The target is a DUF3173 domain-containing protein from Enterococcus, possibly a single domain of it.

Target sequence: MVLLMLSTVTKKDIISLGFSPYQSQRVIREAKALLVERGCHFYSGKKISCVPVSVVEEILGIEVNKGGKDIKCL

Starting antibody Fv, with each chain numbered sequentially: VH: EVQLVQSGAEVKEPGSSVKVSCKASGGIFSKLNISWVRQAPGQGLEWMGVIDLVIGIINYAQKFQGRVTITADESTTTVYMELSSLRSDDTALYYCARLRIIVDSSGRYSTFLDPWGQGTLVTVSS VL: AIRMTQSPSSLSASVGDRVTITCRASQSVGNFLNWYQQKPGKAPKVLIYGASTLHSGVPSRFSGSGSGTDFTLTISRLQPEDFATYYCQQGLISTISFGGGTKVEIK

All structures and binding effects described here are computed predictions, not experimental measurements.

The first mutant is heavy N59W, in CDR-H2, where the asparagine hydrogen-bonds to target Q23. It is predicted to associate about as readily as the starting design, which remains the incumbent. The tryptophan packs against target F19 and Q23, while heavy I55 loses its backbone hydrogen bond to target R26. The added packing may simply offset what is given up.

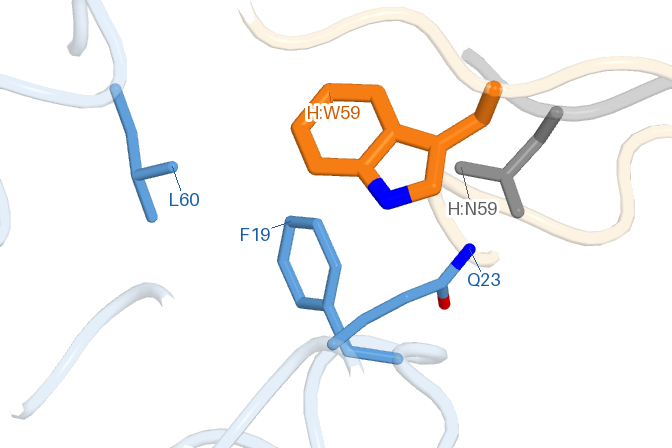
Heavy N59W beside target F19, Q23 and L60, with the old side chain in gray, the new one in orange and target residues in blue. The close-ups each come from a single predicted structure, whose polar contacts are dashed; a bond that most other predictions lack is treated as absent in the text.

Heavy I101M/Y109I alters CDR-H3. Both original residues lie against target I62; heavy I101 also pairs its backbone with target E63, and heavy Y109 contacts target L3 and hydrogen-bonds to target E57. The result is a large predicted loss for binding. No reliable pose emerges, so neither substitution can be singled out, although isoleucine lacks both the tyrosine's broad ring and its hydrogen-bonding group.

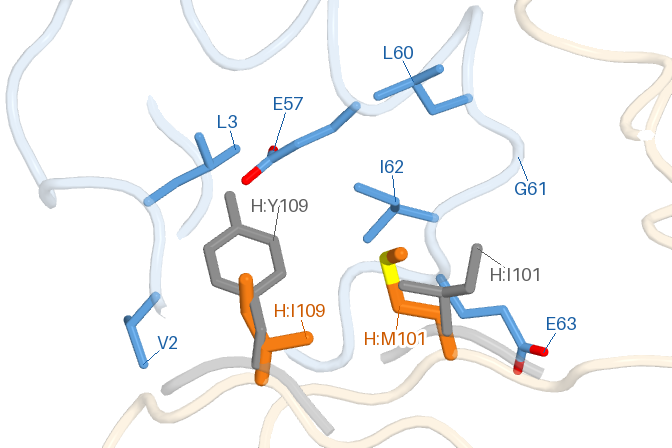
Heavy I101M/Y109I laid onto the earlier pose, near target L3, E57, I62 and E63.

In heavy G56T/S106T, the CDR-H2 glycine only grazes target R26, and the CDR-H3 serine grazes target M5. Predicted affinity is maintained, and the incumbent stays. Heavy T56 forms a backbone hydrogen bond to target R26, while heavy T106 makes no lasting contact. These peripheral positions appear to accept threonine without benefiting from it.

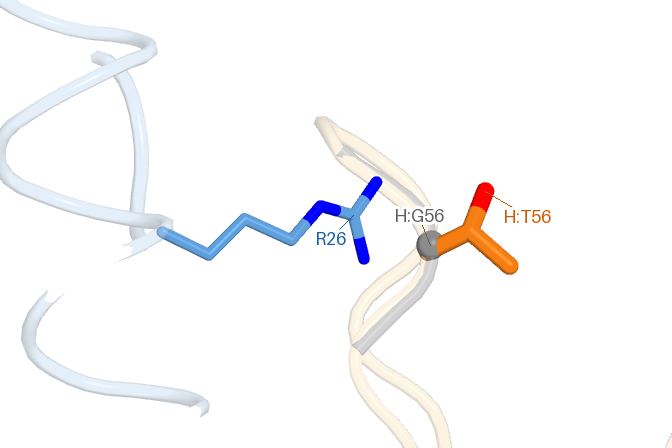
Heavy G56T beside target R26.

Heavy L113F replaces a CDR-H3 leucine that has no persistent contact with the target. Benchmarked against the incumbent, the mutant ranks higher for predicted binding and takes its place. The phenylalanine does not engage the target either. Light S94 gains a backbone hydrogen bond with target G18 but leaves target F19, and light I93 stops packing on target L17. These contacts do not readily explain the gain; the ring may act indirectly by supporting the loop.

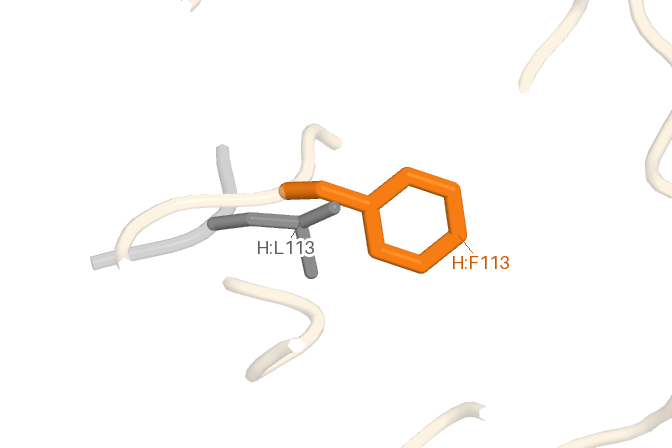
Heavy L113F, with no target residue close enough to be drawn.

Heavy K31R changes a CDR-H1 lysine that just brushes target G61. Modelled binding is preserved, and the substitution is not kept. The arginine reaches target E58 and G61 only lightly, and a hydrogen bond from the heavy I58 backbone to target Q23 disappears. With no salt bridge formed, one positive side chain seems as serviceable as the other.

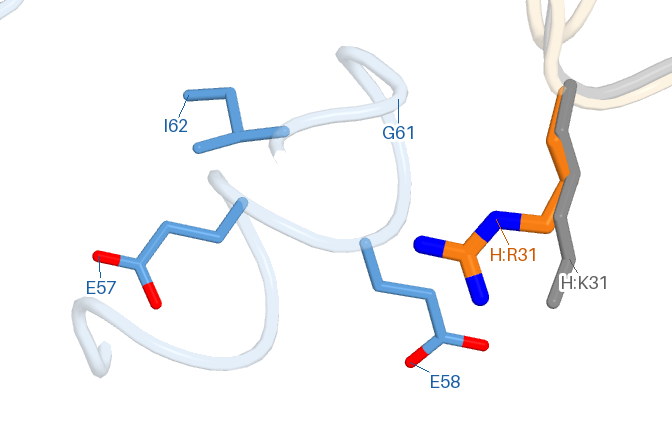
Heavy K31R near target E57, E58, G61 and I62.

Heavy I57V/I101R replaces the CDR-H2 isoleucine that rests on target F19, Q23 and R26, and the CDR-H3 isoleucine that covers target I62. In a word, the prediction is worse. Heavy V57 retains only target Q23. Heavy R101 keeps the backbone pairing and packs on target F19 and I62, but the pose shifts, and heavy N33 loses its hydrogen bond to the target L60 backbone. Either the shorter side chain or the charge among nonpolar residues could be responsible.

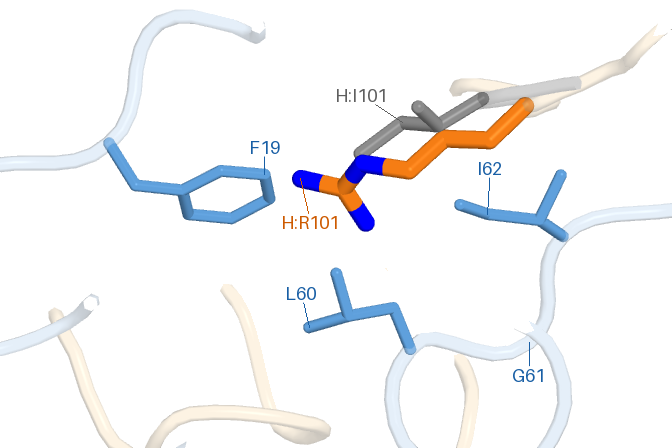
Heavy I101R near target F19, L60, G61 and I62, with the old binder laid onto the new pose.

Light F32L alters the CDR-L1 phenylalanine that packs against target L17. This mutant is predicted to associate less readily than the incumbent. The leucine makes no stable contact, and heavy V103 comes away from target I62. The ring probably supplies a reach that leucine lacks, and nothing here makes up for the missing contact.

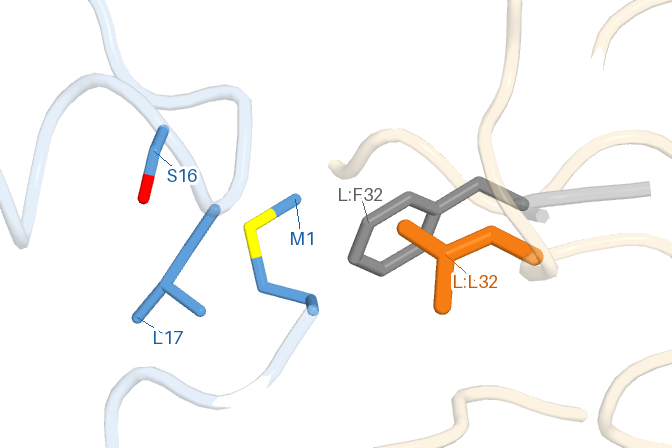
Light F32L near target M1, S16 and L17.

Heavy D52S/R100I combines a change in CDR-H2, where the aspartate skims target I59 and L60, with one in CDR-H3, where the arginine forms a salt bridge with target E63. The pair is a predicted loss for binding. Neither new residue holds a contact with the target. Removal of the salt bridge is the likeliest cause, though the serine's share cannot be separated.

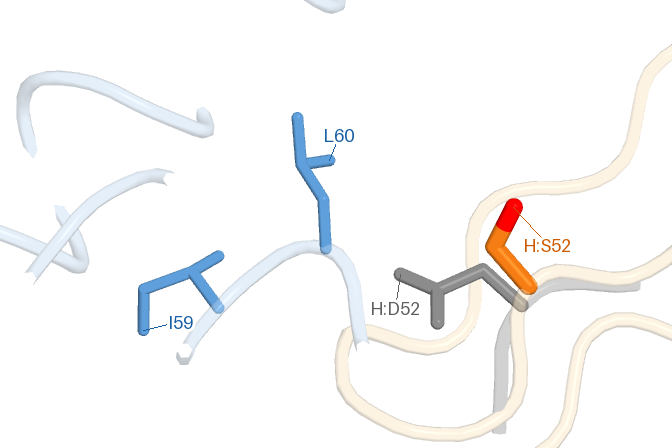
Heavy D52S near target I59 and L60.

Light I93V shortens a CDR-L3 residue that packs on target F19 and pairs its backbone with target L17. Computed affinity is essentially unchanged, and the incumbent stands. Valine preserves both interactions, which suggests that the extra carbon of isoleucine contributes little.

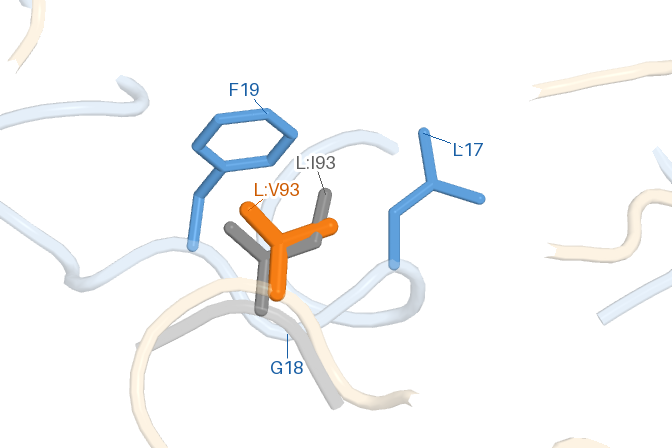
Light I93V beside target L17, G18 and F19.

Heavy N59F with light F32V replaces the asparagine bonded to target Q23 and the ring lying on target L17. The mutant ranks far below the incumbent for predicted binding, and no dependable pose is found. Since heavy position 59 has already accepted tryptophan, bulk alone is a poor explanation. Giving up contacts on both chains at once may be the difficulty.

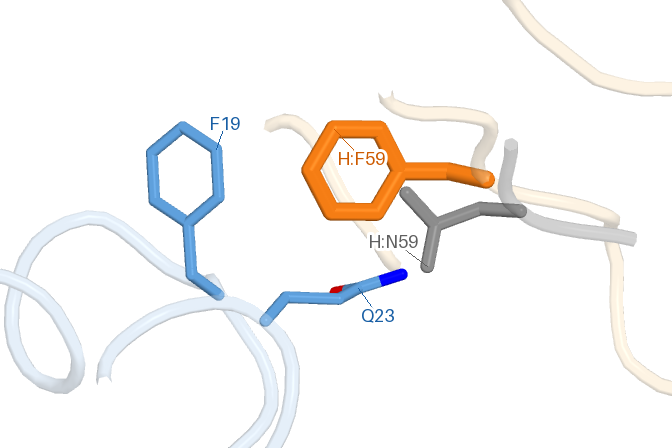
Heavy N59F near target F19 and Q23.

Heavy L53I/Y109L changes a CDR-H2 leucine with no regular target contact, along with the tyrosine that now packs on target L17, E57 and I62 and hydrogen-bonds to that glutamate. Predicted binding is severely impaired, and the complex cannot be modelled with confidence. Both mutants with an aliphatic residue at heavy position 109 have fared this way. That points to a need for the ring or its polar group, although each carries a second substitution.

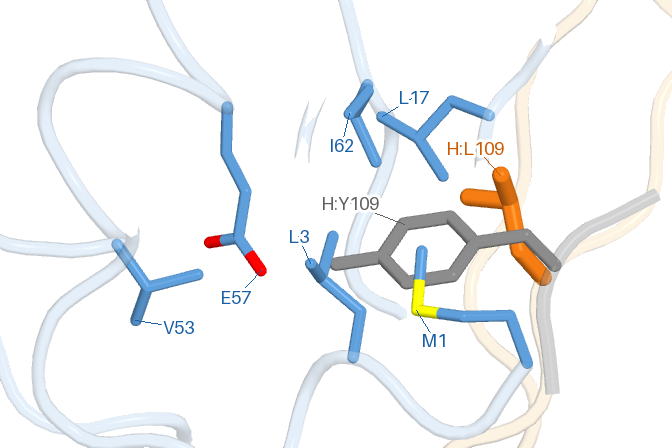
Heavy Y109L near target L3, L17, E57 and I62.

Heavy D52M with light F32V revisits the aspartate at the fringe of target I59 and L60 and the phenylalanine on target L17. The predicted effect is neutral, so neither substitution is retained. Heavy M52 packs against target F19 and L60, whereas light V32 merely brushes target M1. New nonpolar packing may compensate for the lost ring. Evidently light F32V does not by itself rule out a modelled complex.

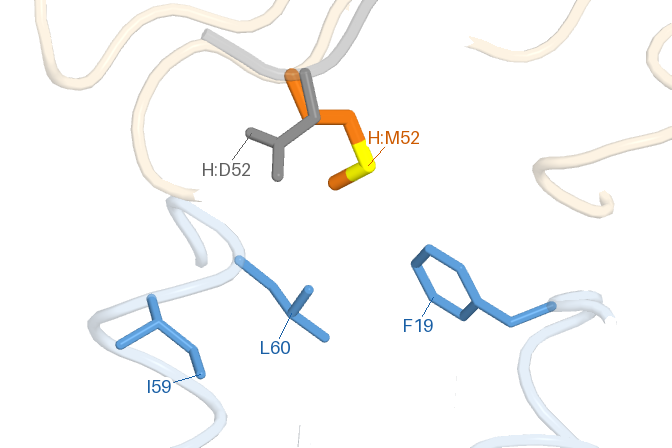
Heavy D52M near target F19, I59 and L60.

Heavy V54R/Y109W replaces the CDR-H2 valine that sits on target I59 and the tyrosine spanning target L17, E57 and I62. This mutant is predicted to associate more readily and becomes the incumbent. Heavy R54 still packs on target I59 and adds a salt bridge to target E58, despite the nearby positive charge of target R38. Heavy W109 hydrogen-bonds to target E57 and covers target V9, L17 and I62. Its indole offers a wider nonpolar face while keeping a hydrogen-bond donor. Either substitution, or both, may account for the gain.

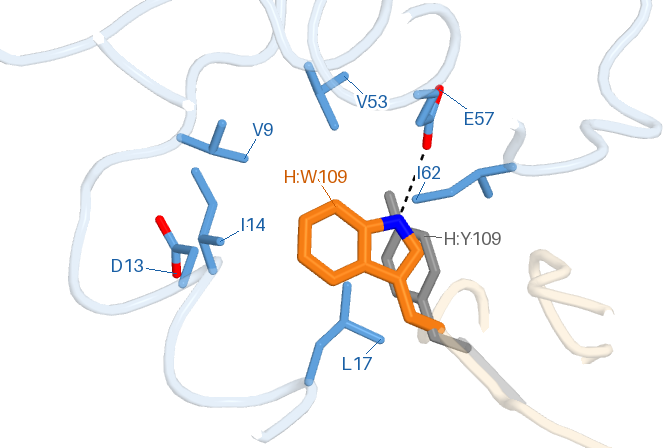
Heavy Y109W among target V9, D13, I14, L17, V53, E57 and I62.

Heavy N33E/I55E acts on the CDR-H1 asparagine bonded to the target L60 backbone and on the CDR-H2 isoleucine, which packs against target E30 and I59 and bonds through its backbone to target R26. It is a large predicted loss for binding, with no credible pose. Both substitutions are chemically suspect: a charged glutamate cannot donate a hydrogen bond as asparagine can, and at heavy position 55 it would face the like charge of target E30.

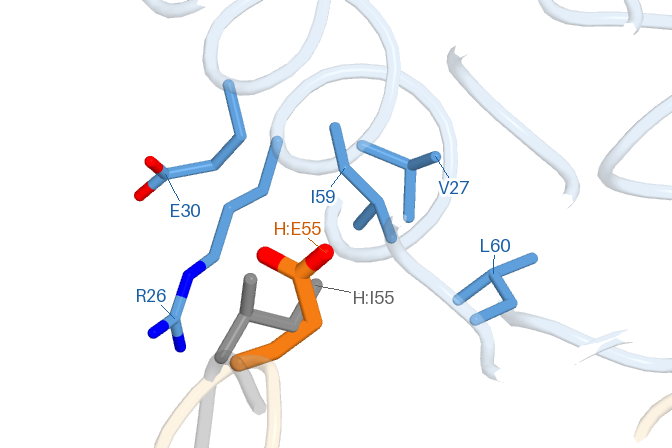
Heavy I55E laid onto the earlier pose, near target R26, V27, E30, I59 and L60.

Heavy D52F/V103A changes the aspartate bordering target I59 and L60, and a CDR-H3 valine that touches target V64 and pairs its backbone with target E63. Predicted affinity improves, and both substitutions pass into the new incumbent. Heavy F52 packs on target F19, and heavy I55 gains packing with target R26 and V27. Heavy A103 keeps the valine's contacts and adds a backbone hydrogen bond with target N65. A ring plausibly suits the nonpolar patch better than aspartate, and alanine may let the backbones fit more closely, but the two effects are not isolated.

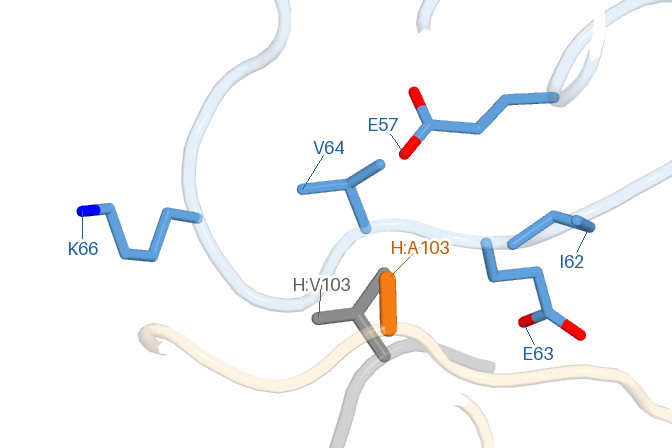
Heavy V103A near target E57, I62, E63, V64 and K66.

Heavy T111R replaces a CDR-H3 threonine in slight contact with target L17. Set against the incumbent, it ranks lower for predicted binding. The arginine finds no steady partner. Some contacts appear elsewhere, but heavy W109 leaves target V9, light F32 leaves target L17 and light I93 leaves target G18. A long, charged side chain probably disturbs the packing around this nonpolar site.

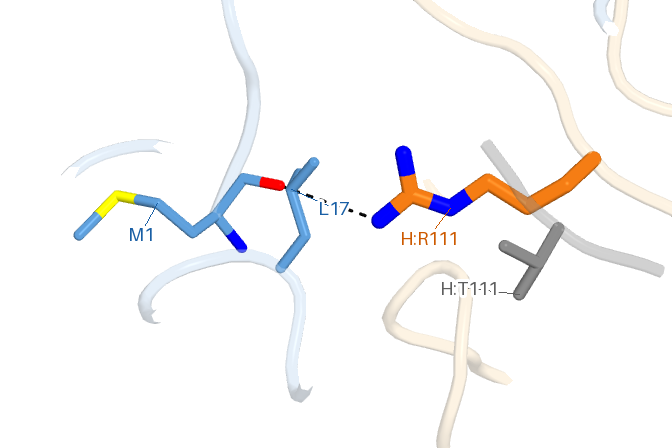
Heavy T111R near target M1 and L17.

Heavy R54T/N59L exchanges the arginine that engages target E58 and I59 and the asparagine bonded to target Q23. Modelled binding is impaired. Heavy T54 keeps the packing on target I59 without the salt bridge, and heavy L59 lies against target F19 and Q23 without the hydrogen bond. Neighboring heavy I55 and I57 also lose packing. Because tryptophan was tolerated at heavy position 59, the lost salt bridge is the stronger suspect, though leucine may contribute.

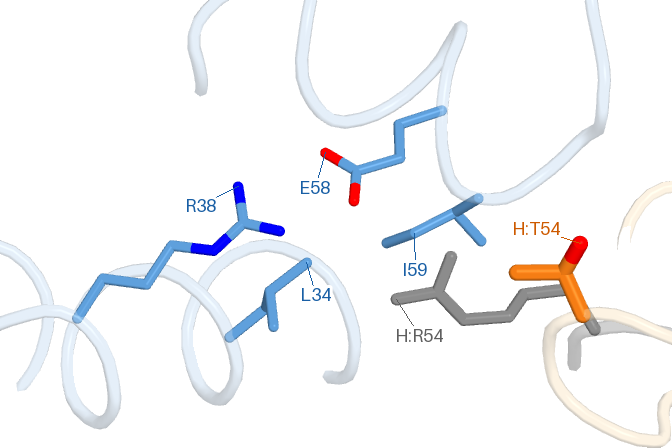
Heavy R54T near target L34, R38, E58 and I59.

Heavy G56S modifies the glycine at the edge of target R26. The prediction, in a word, is neutral, and the incumbent is kept. Serine touches that arginine just as lightly, while heavy W109 picks up a contact with target D13. As with threonine, a small polar side chain seems to matter little here.

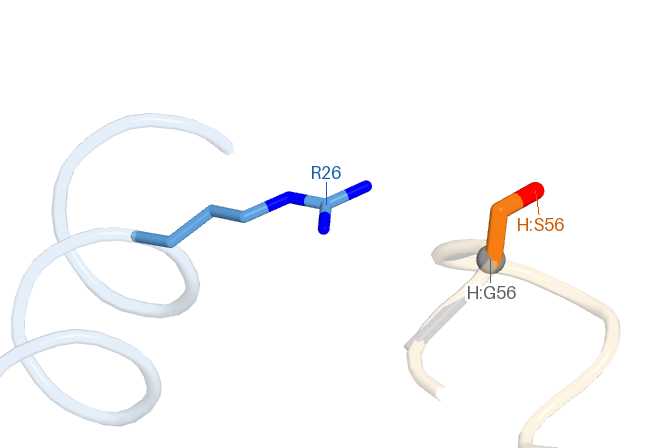
Heavy G56S beside target R26.

The best design overall carries heavy D52F/V54R/V103A/Y109W/L113F and an unchanged light chain. It ranks far above the starting design for predicted binding, and its interface is modelled with confidence.

Its sequence: VH: EVQLVQSGAEVKEPGSSVKVSCKASGGIFSKLNISWVRQAPGQGLEWMGVIFLRIGIINYAQKFQGRVTITADESTTTVYMELSSLRSDDTALYYCARLRIIADSSGRWSTFFDPWGQGTLVTVSS VL: AIRMTQSPSSLSASVGDRVTITCRASQSVGNFLNWYQQKPGKAPKVLIYGASTLHSGVPSRFSGSGSGTDFTLTISRLQPEDFATYYCQQGLISTISFGGGTKVEIK

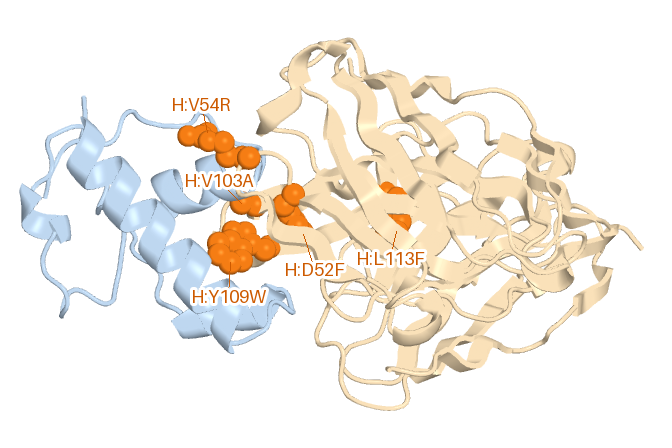
The whole final complex, with the target in pale blue, the binder in pale orange and side chains that differ from the start as orange spheres.

The predictions favor a binder that pairs backbones with the target's loops and covers the adjacent nonpolar surface. Heavy I101 and A103 hydrogen-bond along target E63 to N65, and alanine suffices at heavy position 103. Light I93 and S94 do likewise at target L17 and G18, with valine an acceptable alternative at light position 93. The favored cover is aromatic: heavy W109 over target V9, L17 and I62, heavy F52 on target F19, and light F32 on target S16 and L17. Heavy I55 and I57 add branched nonpolar packing along the helix bearing target Q23 to E30, and heavy F113 helps without touching the target.

Positive charge is favored where it has an acidic partner, as with heavy R98 and R100 at target E63 and heavy R54 at target E58. Heavy N33 supplies a neutral hydrogen bond to the target L60 backbone. Heavy N59 does so at target Q23, although tryptophan is tolerated there, and heavy positions 31, 56 and 106 accept modest changes.

The predictions argue most directly against arginine at heavy position 111 and against shrinking light F32 without compensation. With less certainty, because the evidence comes from paired substitutions, they disfavor aliphatic residues at heavy position 109, glutamate at heavy positions 33 and 55, shortening heavy I57 while placing arginine at heavy position 101, and removing the salt bridges to target E58 and E63.